The target was a DUF1840 domain-containing protein from Betaproteobacteria: MAALVHFESRIGNLIMFRHHATQLLKIMGLSGEVPSAILPDEISVALSRAREHPSLKDSLKDENKPTNNDNNIDLNTRAKPLFDLLERAKSRNCEVMWR

The starting binder was a 126-residue nanobody (VHH): QVQLQESGGGLVMTGGSLRLSCAVSGRTSDILTMAWFRQAPGKEREFVSGMSWNLPRTYSADSVKDRFTISRDKTKNTVYLQMNSLKPEDTAVYYCAASGLLIARFNQREKNFDYWGQGTQVTVSS

The two are predicted to dock like this:
């Protein structure tokens, strides 16, 4: 069994497999270490880095065009809940931590 | 590429002060984190103090947090380490380091930094 990573904040929690969490964290320009945290004023930079990352760039931009790449579909599906949590944390000025 | 060059090291008496400088050049838009590390003879390189490049946030190791202050002059692309109340155990080669990563305070480790200066010697005499 792969380990789980627990993203925790005062506005919501999210659990994902460690390999998926680490992949997304690195795409956001974070080290991927566990435990760690992101502060609300860092979230905009992290999401901007992720949006421009080659692994996600076309998937995030191409909502009106089907994708045939299973890796892009899987990564975009895994990314959405985490990015939604981070956007809410940014808007509420909340830190997000993971362990 | 990012280039880092330290200066300001030297010999100082216990209780004295020094200010180290790190000139930052190249593609500075890729930098998200800056830090100072140090390495005493026979020891591993250790984190001293760090800061976010674009945000007003700094971090320091517990052993120096009341004595050392990291800062930045955005107009000169220069990072400083103000070292006050120096002790003999502060004797080390001090390195400036940069990373393209957002690094949490408790994850300021050597492996997370890709760009390094050549180091500057600080010697604190009793």
């Amino acid at each position: 069994m792969a380990a789980l990573v627990h993203f925790e904040s005062r506005i919501g929690n999210l659990i994902m497999f460690r390999h998926h969490a680490t992949q997304l964290l690195k795409i956001m320009g974070l080290s991927g270490e566990v435990p760690s945290a992101i502060l609300p004023d860092e979230i905009s930079v992290a999401l901007s880095r992720a949006r421009e990352h080659p692994s996600l760039k076309d998937s995030l931009k191409d909502e009106n065009k089907p994708t045939n790449n299973d890796n892009n579909i899987d990564l975009n599906t895994r990314a959405k809940p985490l990015f939604d949590l981070l956007e809410r944390a940014k808007s509420r000025n909340c830190e997000v931590m993971w362990r | 590429q990012v280039q880092l060059q330290e200066s300001g090291g030297g010999l100082v008496m216990t209780g004295g002060s020094l200010r180290l400088s790190c000139a930052v050049s190249g593609r500075t838009s890729d930098i998200l984190t800056m830090a100072w590390f140090r390495q005493a003879p026979g020891k591993e390189r250790e984190f001293v103090s760090g800061m976010s490049w674009n945000l007003p946030r700094t971090y320091s190791a517990d052993s120096v947090k009341d004595r050392f202050t990291i800062s930045r002059d955005k107009t000169k692309n220069t990072v400083y380490l103000q070292m006050n109340s120096l002790k003999p155990e502060d004797t080390a080669v001090y390195y400036c380091a940069a990373s393209g990563l957002l690094i949490a305070r408790f994850n300021q480790r050597e492996k997370n930094f890709d760009y390094w200066g050549q180091g500057t010697q600080v010697t604190v005499s009793s």

Residues are numbered sequentially along each chain, not by an antibody scheme. The site on the target comprised a loop bearing G29, L30, S31 and E33, a strand from S36 to I38, the loop residue L39, and a helical surface presenting D41, E42, V45 and R49. In the starting complex, CDR1 of the nanobody rested on target V45, CDR2 met the acidic pair D41 and E42, and CDR3 spanned loop, strand and helix. All structures and binding effects were computed rather than measured.

The first mutant combined N107E and N112H in CDR3 and was expected to be a far stronger binder than the starting design. E107 kept the hydrogen bond to target S36 and exchanged one with the P35 backbone for one with S31, although it lay near the like charge of E33. Binder H112 preserved the hydrogen bond to target E33 and added packing against it. Fuller engagement of the loop may have outweighed the repulsion, but neither mutation was tested alone. This mutant became the reference, the design on which further mutations were made and judged.

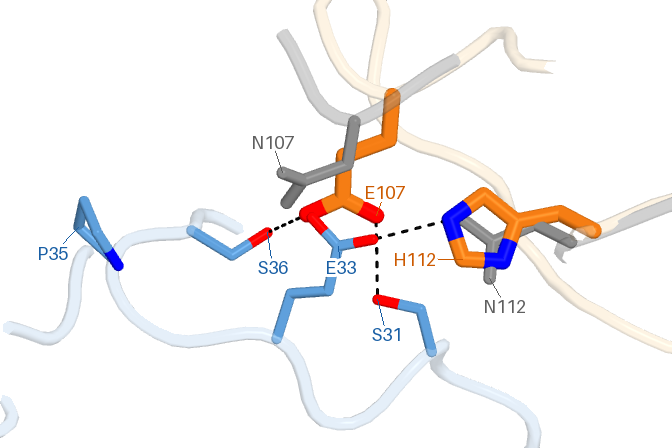
N107E and N112H beside target S31, E33, P35 and S36, with old side chains in gray, new ones in orange and target residues in blue. Throughout, dashed lines are the polar contacts of just the one model drawn; the text goes by what most predictions agree on, which may be fewer bonds.

A104K, in CDR3, left the predicted stability of the complex essentially unchanged. Whereas alanine only grazed target S36 and A37, lysine hydrogen-bonded to the A37 backbone and formed a salt bridge with E42. Losses elsewhere may have offset these gains: binder L102 left target A46, binder F106 left target S36, and binder K111 no longer paired with target E33. The reference was retained.

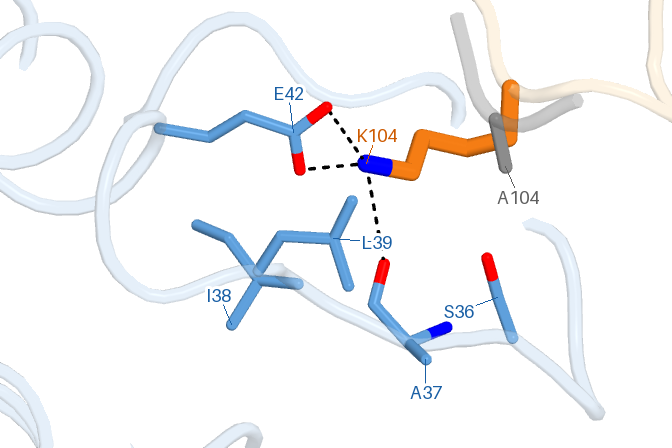
A104K beside target S36, A37 and E42.

The CDR1 mutation L32V was predicted to destabilize the complex and was not kept. Leucine had lain against target V45 and R49, while valine scarcely reached R49, suggesting that it was too short to cover this helical surface.

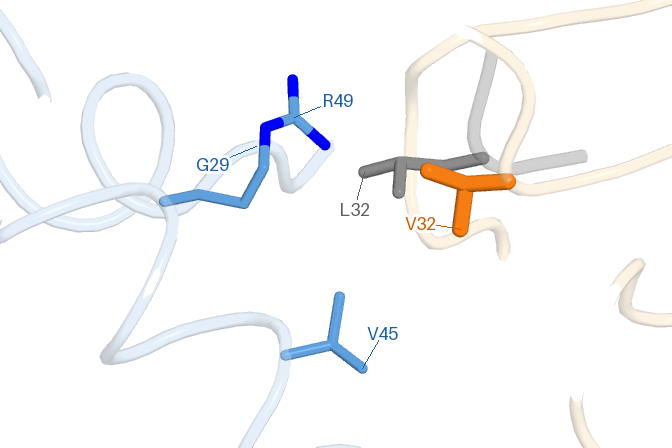
L32V beside target G29, V45 and R49.

With F106S and the reversion H112N, both in CDR3, the nanobody was expected to be a weaker binder. Serine gave up the contact of phenylalanine with target S36, and asparagine still hydrogen-bonded to target E33 but no longer packed against it. The salt bridge from binder K111 to E33 also disappeared. Either mutation could have been responsible, and neither was kept.

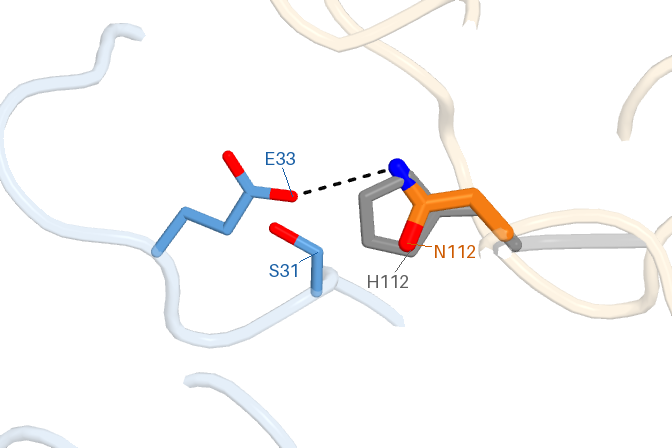
H112N beside target S31 and E33.

L55W in CDR2, together with L101I, A104G and R109S in CDR3, was predicted to destabilize the complex severely. In the reference, L55 and L101 rested on target E42 and G29, respectively, and R109 formed a salt bridge with target E33. Serine could not supply that charge, but the mutant could not be placed reliably on the target, so the cause remained unresolved. It was discarded.

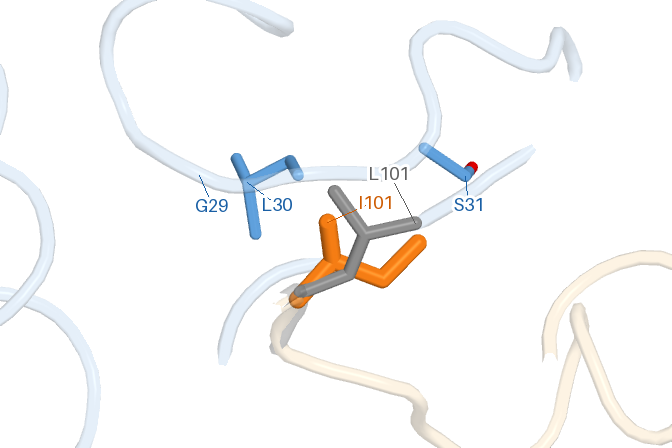
L101I beside target G29, L30 and S31.

G100Q, in CDR3, was expected to give a weaker binder, and the reference stood. The hydrogen bond from the backbone at this position to target R49 persisted, and the backbone of binder D30 gained one as well. The contacts therefore did not explain the result.

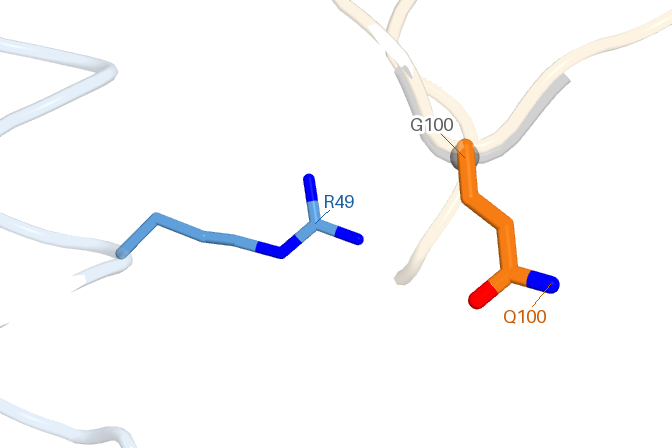
G100Q beside target R49.

Pairing D30S in CDR1 with A104K made no appreciable difference to predicted binding. The S30 backbone hydrogen-bonded to target R49, which aspartate had only brushed, and K104 again engaged the target A37 backbone and E42. Binder L102 gained target E42 at the expense of L30 and A46, and binder F106 withdrew from target S36. Gains and losses apparently balanced, and the pair was not adopted.

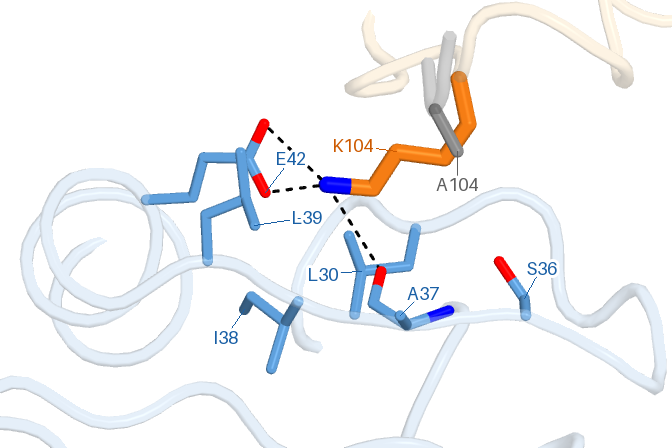
A104K beside target L30, S36, A37 and E42.

The CDR2 mutant L55H was expected to be a weaker binder and was set aside. Leucine had packed against target E42, whereas histidine lay on D41 and hydrogen-bonded to its backbone. The new polar contact seemingly did not repay the lost packing.

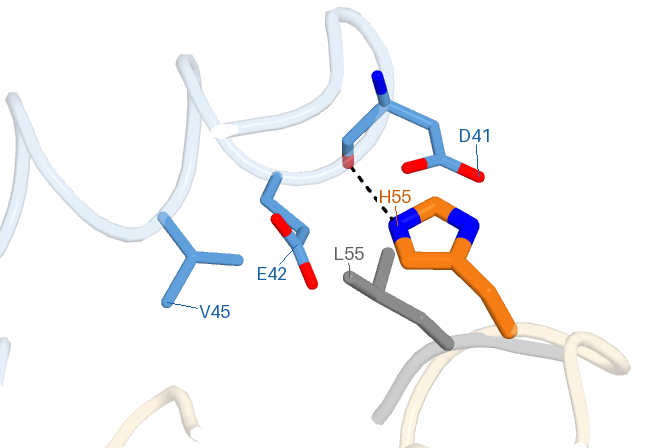
L55H beside target D41, E42 and V45.

A mutant spanning all three CDRs, with D30N, L55S, R57H and G100I, was expected to bind about as well as the reference and did not replace it. H57 stayed against target L39 but traded the salt bridges with D41 and E42 for packing and a hydrogen bond at D41, while S55 hardly reached either acid. The backbones of N30 and I100 bonded to target R49. New contacts elsewhere may have compensated, namely a salt bridge from binder R105 to target E95 and packing of binder F106 against target A37.

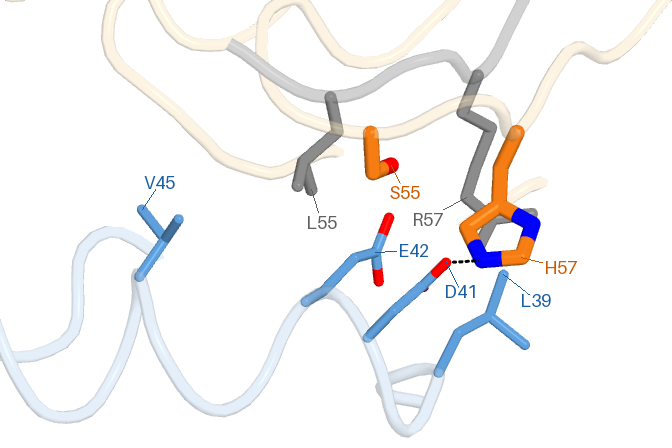
R57H and L55S beside target L39, D41, E42 and V45.

Together, L55R and Y59F in CDR2 were predicted to destabilize the complex. Despite the acidic surroundings, R55 formed no salt bridge, replacing the packing against target E42 with a hydrogen bond to the D41 backbone. F59 lacked even the glancing contacts of tyrosine with target L39 and E42. The behavior of R55 resembled that of H55, although Y59F may have contributed. Both mutations were dropped.

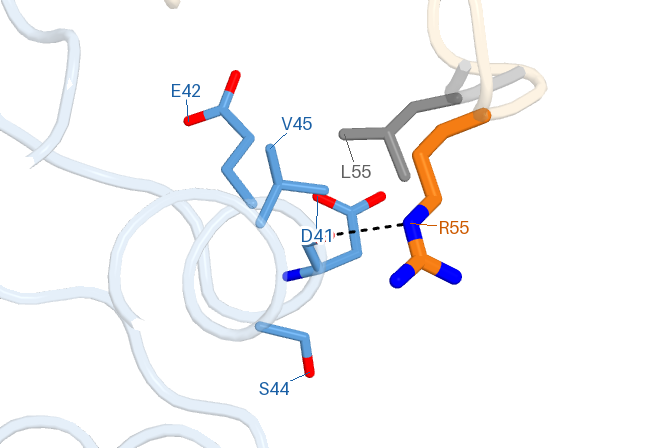
L55R beside target D41, E42, S44 and V45.

D30S, combined with G100Q, A104K and Q108M in CDR3, was predicted to stabilize the complex, and this mutant became the reference. The backbones of S30 and Q100 bonded to target R49, and K104 engaged the target A37 backbone and E42. Binder L102 shifted from target V45 and A46 to E42, and binder F106 left target S36. Neither glutamine nor methionine at position 108 had a lasting target contact. Since D30S with A104K had been neutral and G100Q alone unfavorable, the gain may have come from Q108M or from the combination; the contacts did not reveal which.

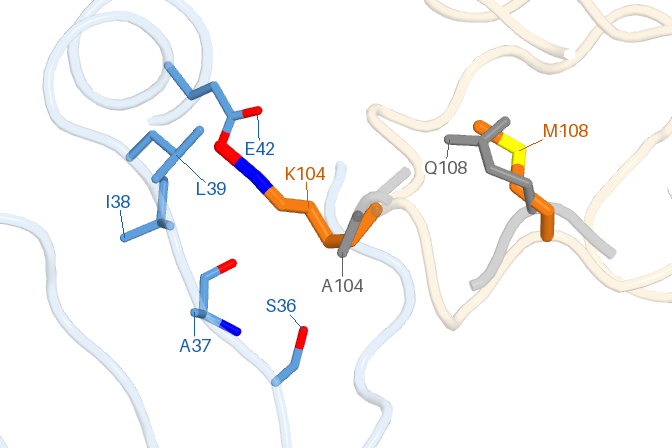
A104K and Q108M, shown with target S36, A37 and E42.

The CDR3 mutations K104I and H112R were expected to yield a much weaker binder and were rejected. No dependable binding geometry emerged. Isoleucine could not reproduce the side-chain bonds of lysine to target A37 and E42, and the longer arginine may have fitted poorly where histidine had nestled against target S31 and E33.

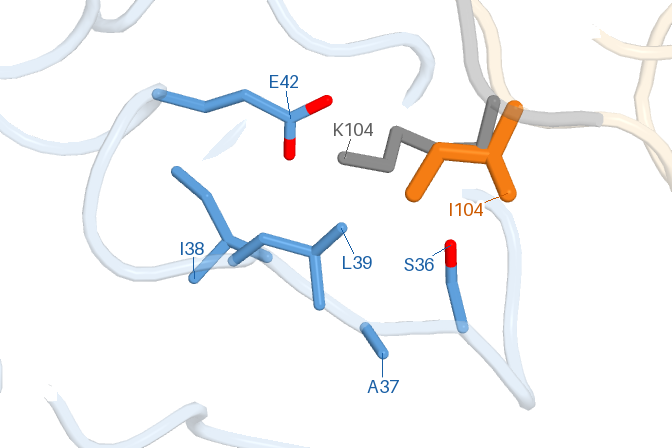
K104I beside target S36, A37 and E42.

Strong destabilization was predicted for R57K in CDR2 with K104Q, R109Y and K111H in CDR3, so the reference was kept. R57, K104 and R109 had formed the salt bridges to target D41, E42 and E33, while K111 only skirted E33. The mutant's position on the target was uncertain, but removing so much positive charge opposite an acidic site was a plausible cause.

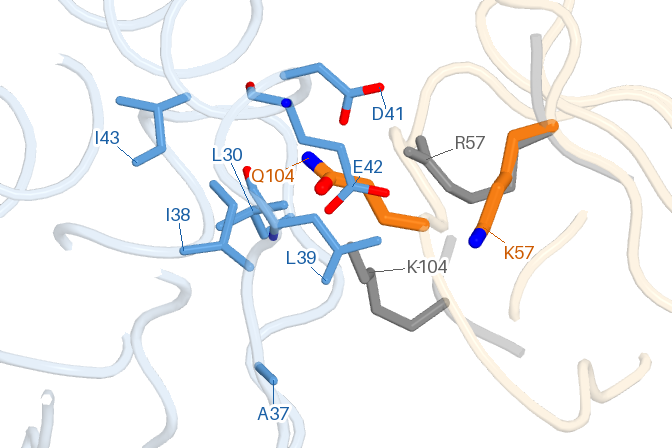
K104Q and R57K, with the mutant laid onto the reference pose, beside target A37, L39, D41 and E42.

The mutant carrying F106R and E107G in CDR3 was expected to be a far weaker binder and was not retained. F106 had no persistent target contact in this reference, whereas E107 hydrogen-bonded to target S31 and S36. Glycine would remove those bonds and might loosen CDR3, but no trustworthy model of the complex was obtained, and an effect of the arginine could not be excluded.

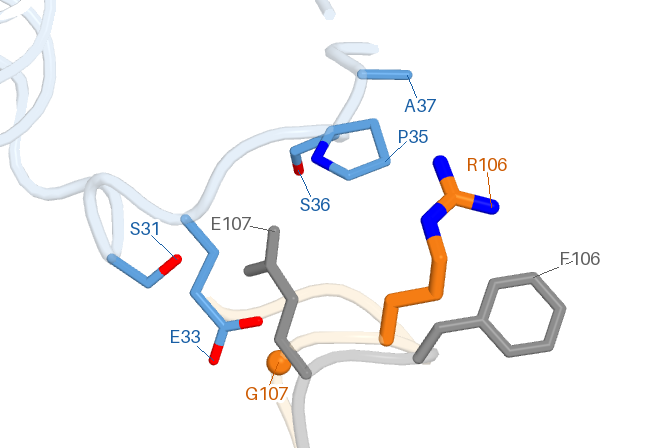
E107G and F106R, with the mutant laid onto the reference pose, beside target S31, E33, P35 and S36.

I103L, in CDR3, was predicted to stabilize the complex and was carried into a new reference. Neither isomer made steady contact with the target. However, binder L55 and L102 both gained packing against target V45, while binder E107 lost its bond to target S36 and binder H112 its packing on target E33. The benefit was probably indirect, perhaps through an adjustment of CDR3 that improved nonpolar contact with the helix.

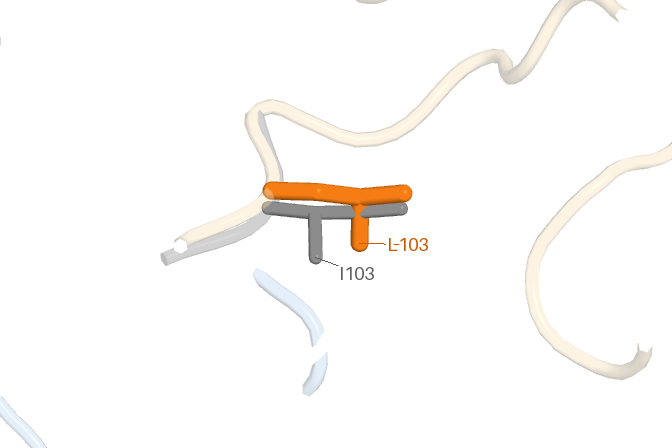
I103L, with no target residue close enough to be drawn.

Introducing S30Y in CDR1 and K104E in CDR3 was predicted to destabilize the complex greatly, and neither was kept. Y30 maintained the backbone bond to target R49. E104, however, lost the interactions of lysine with the target A37 backbone and E42, and binder L55 left target V45. Charge reversal near E42 was the likelier cause, although it was not tested alone.

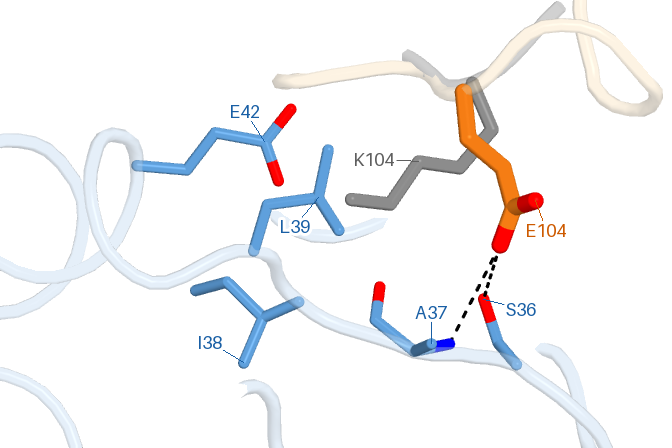
K104E beside target S36, A37 and E42.

The adjacent CDR3 mutations L101S and L102H were expected to produce a much weaker binder and were discarded. L101 had rested on target G29, while L102 made a backbone-to-backbone hydrogen bond with G29 and packed against target L30, E42 and V45. The mutant had no well-defined bound arrangement, but polar side chains presumably suited this largely nonpolar contact between loop and helix poorly.

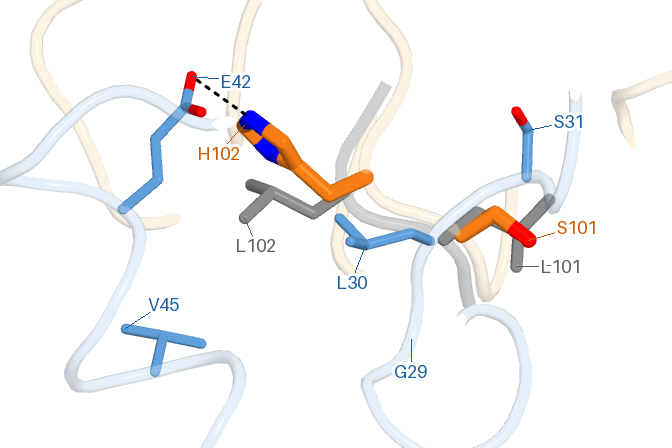
L102H and L101S beside target G29, L30, E42 and V45.

L32Y in CDR1 with L55T in CDR2 was predicted neither to stabilize nor to destabilize the complex, and the reference stayed. Tyrosine extended the packing at position 32 from target R49 to V45, whereas threonine surrendered the packing of leucine against target D41, E42 and V45. Smaller rearrangements included loss of the bond from binder K104 to the target A37 backbone. The larger residue at one position may have compensated for the smaller at the other.

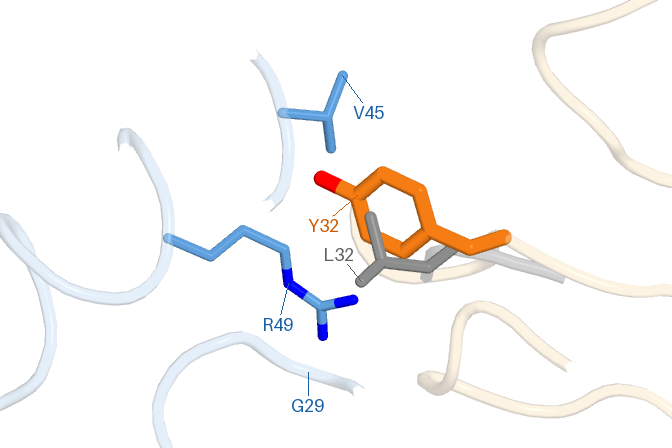
L32Y beside target G29, V45 and R49.

The best design thus carried D30S, G100Q, I103L, A104K, N107E, Q108M and N112H. It was expected to be a far stronger binder than the starting nanobody, although its interface was modelled with only moderate confidence. Its sequence was: QVQLQESGGGLVMTGGSLRLSCAVSGRTSSILTMAWFRQAPGKEREFVSGMSWNLPRTYSADSVKDRFTISRDKTKNTVYLQMNSLKPEDTAVYYCAASQLLLKRFEMREKHFDYWGQGTQVTVSS

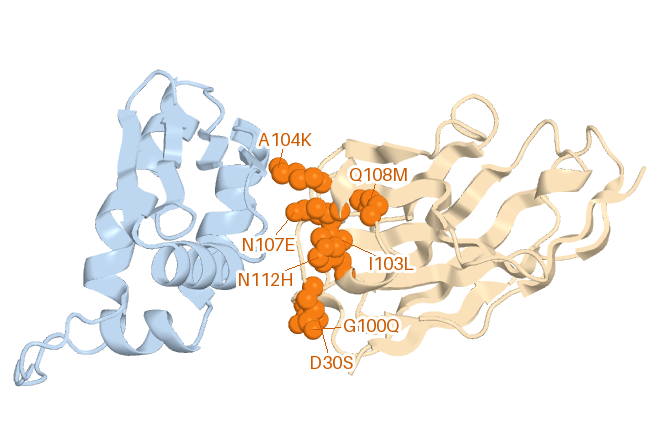
The final complex, with the target in pale blue, the binder in pale orange and side chains that differ from the start as orange spheres.

Overall, the predictions favored a binder that met the target's acids with positive charge: R57 opposite D41 and E42, K104 opposite E42, and R109 opposite E33. K104 gave no gain alone, but every mutant that replaced it, always alongside other mutations, fared far worse. Nonpolar contact came from binder L101 and L102 around target G29, L30 and V45, and from binder L32 and L55 on the helical surface, with L103 apparently helping indirectly. At target S31 and E33, the favored partners were the hydrogen-bonding pair E107 and H112, while binder position 30 reached target R49 through its backbone with varied side chains. The predictions disfavored shortening binder L32 to valine and placing histidine at 55, as well as combinations that put arginine or tryptophan at 55, made 101 and 102 polar, removed the side chain at 107, or stripped positive charge from CDR3. They gave little reward for a new hydrogen bond or salt bridge that merely displaced existing packing.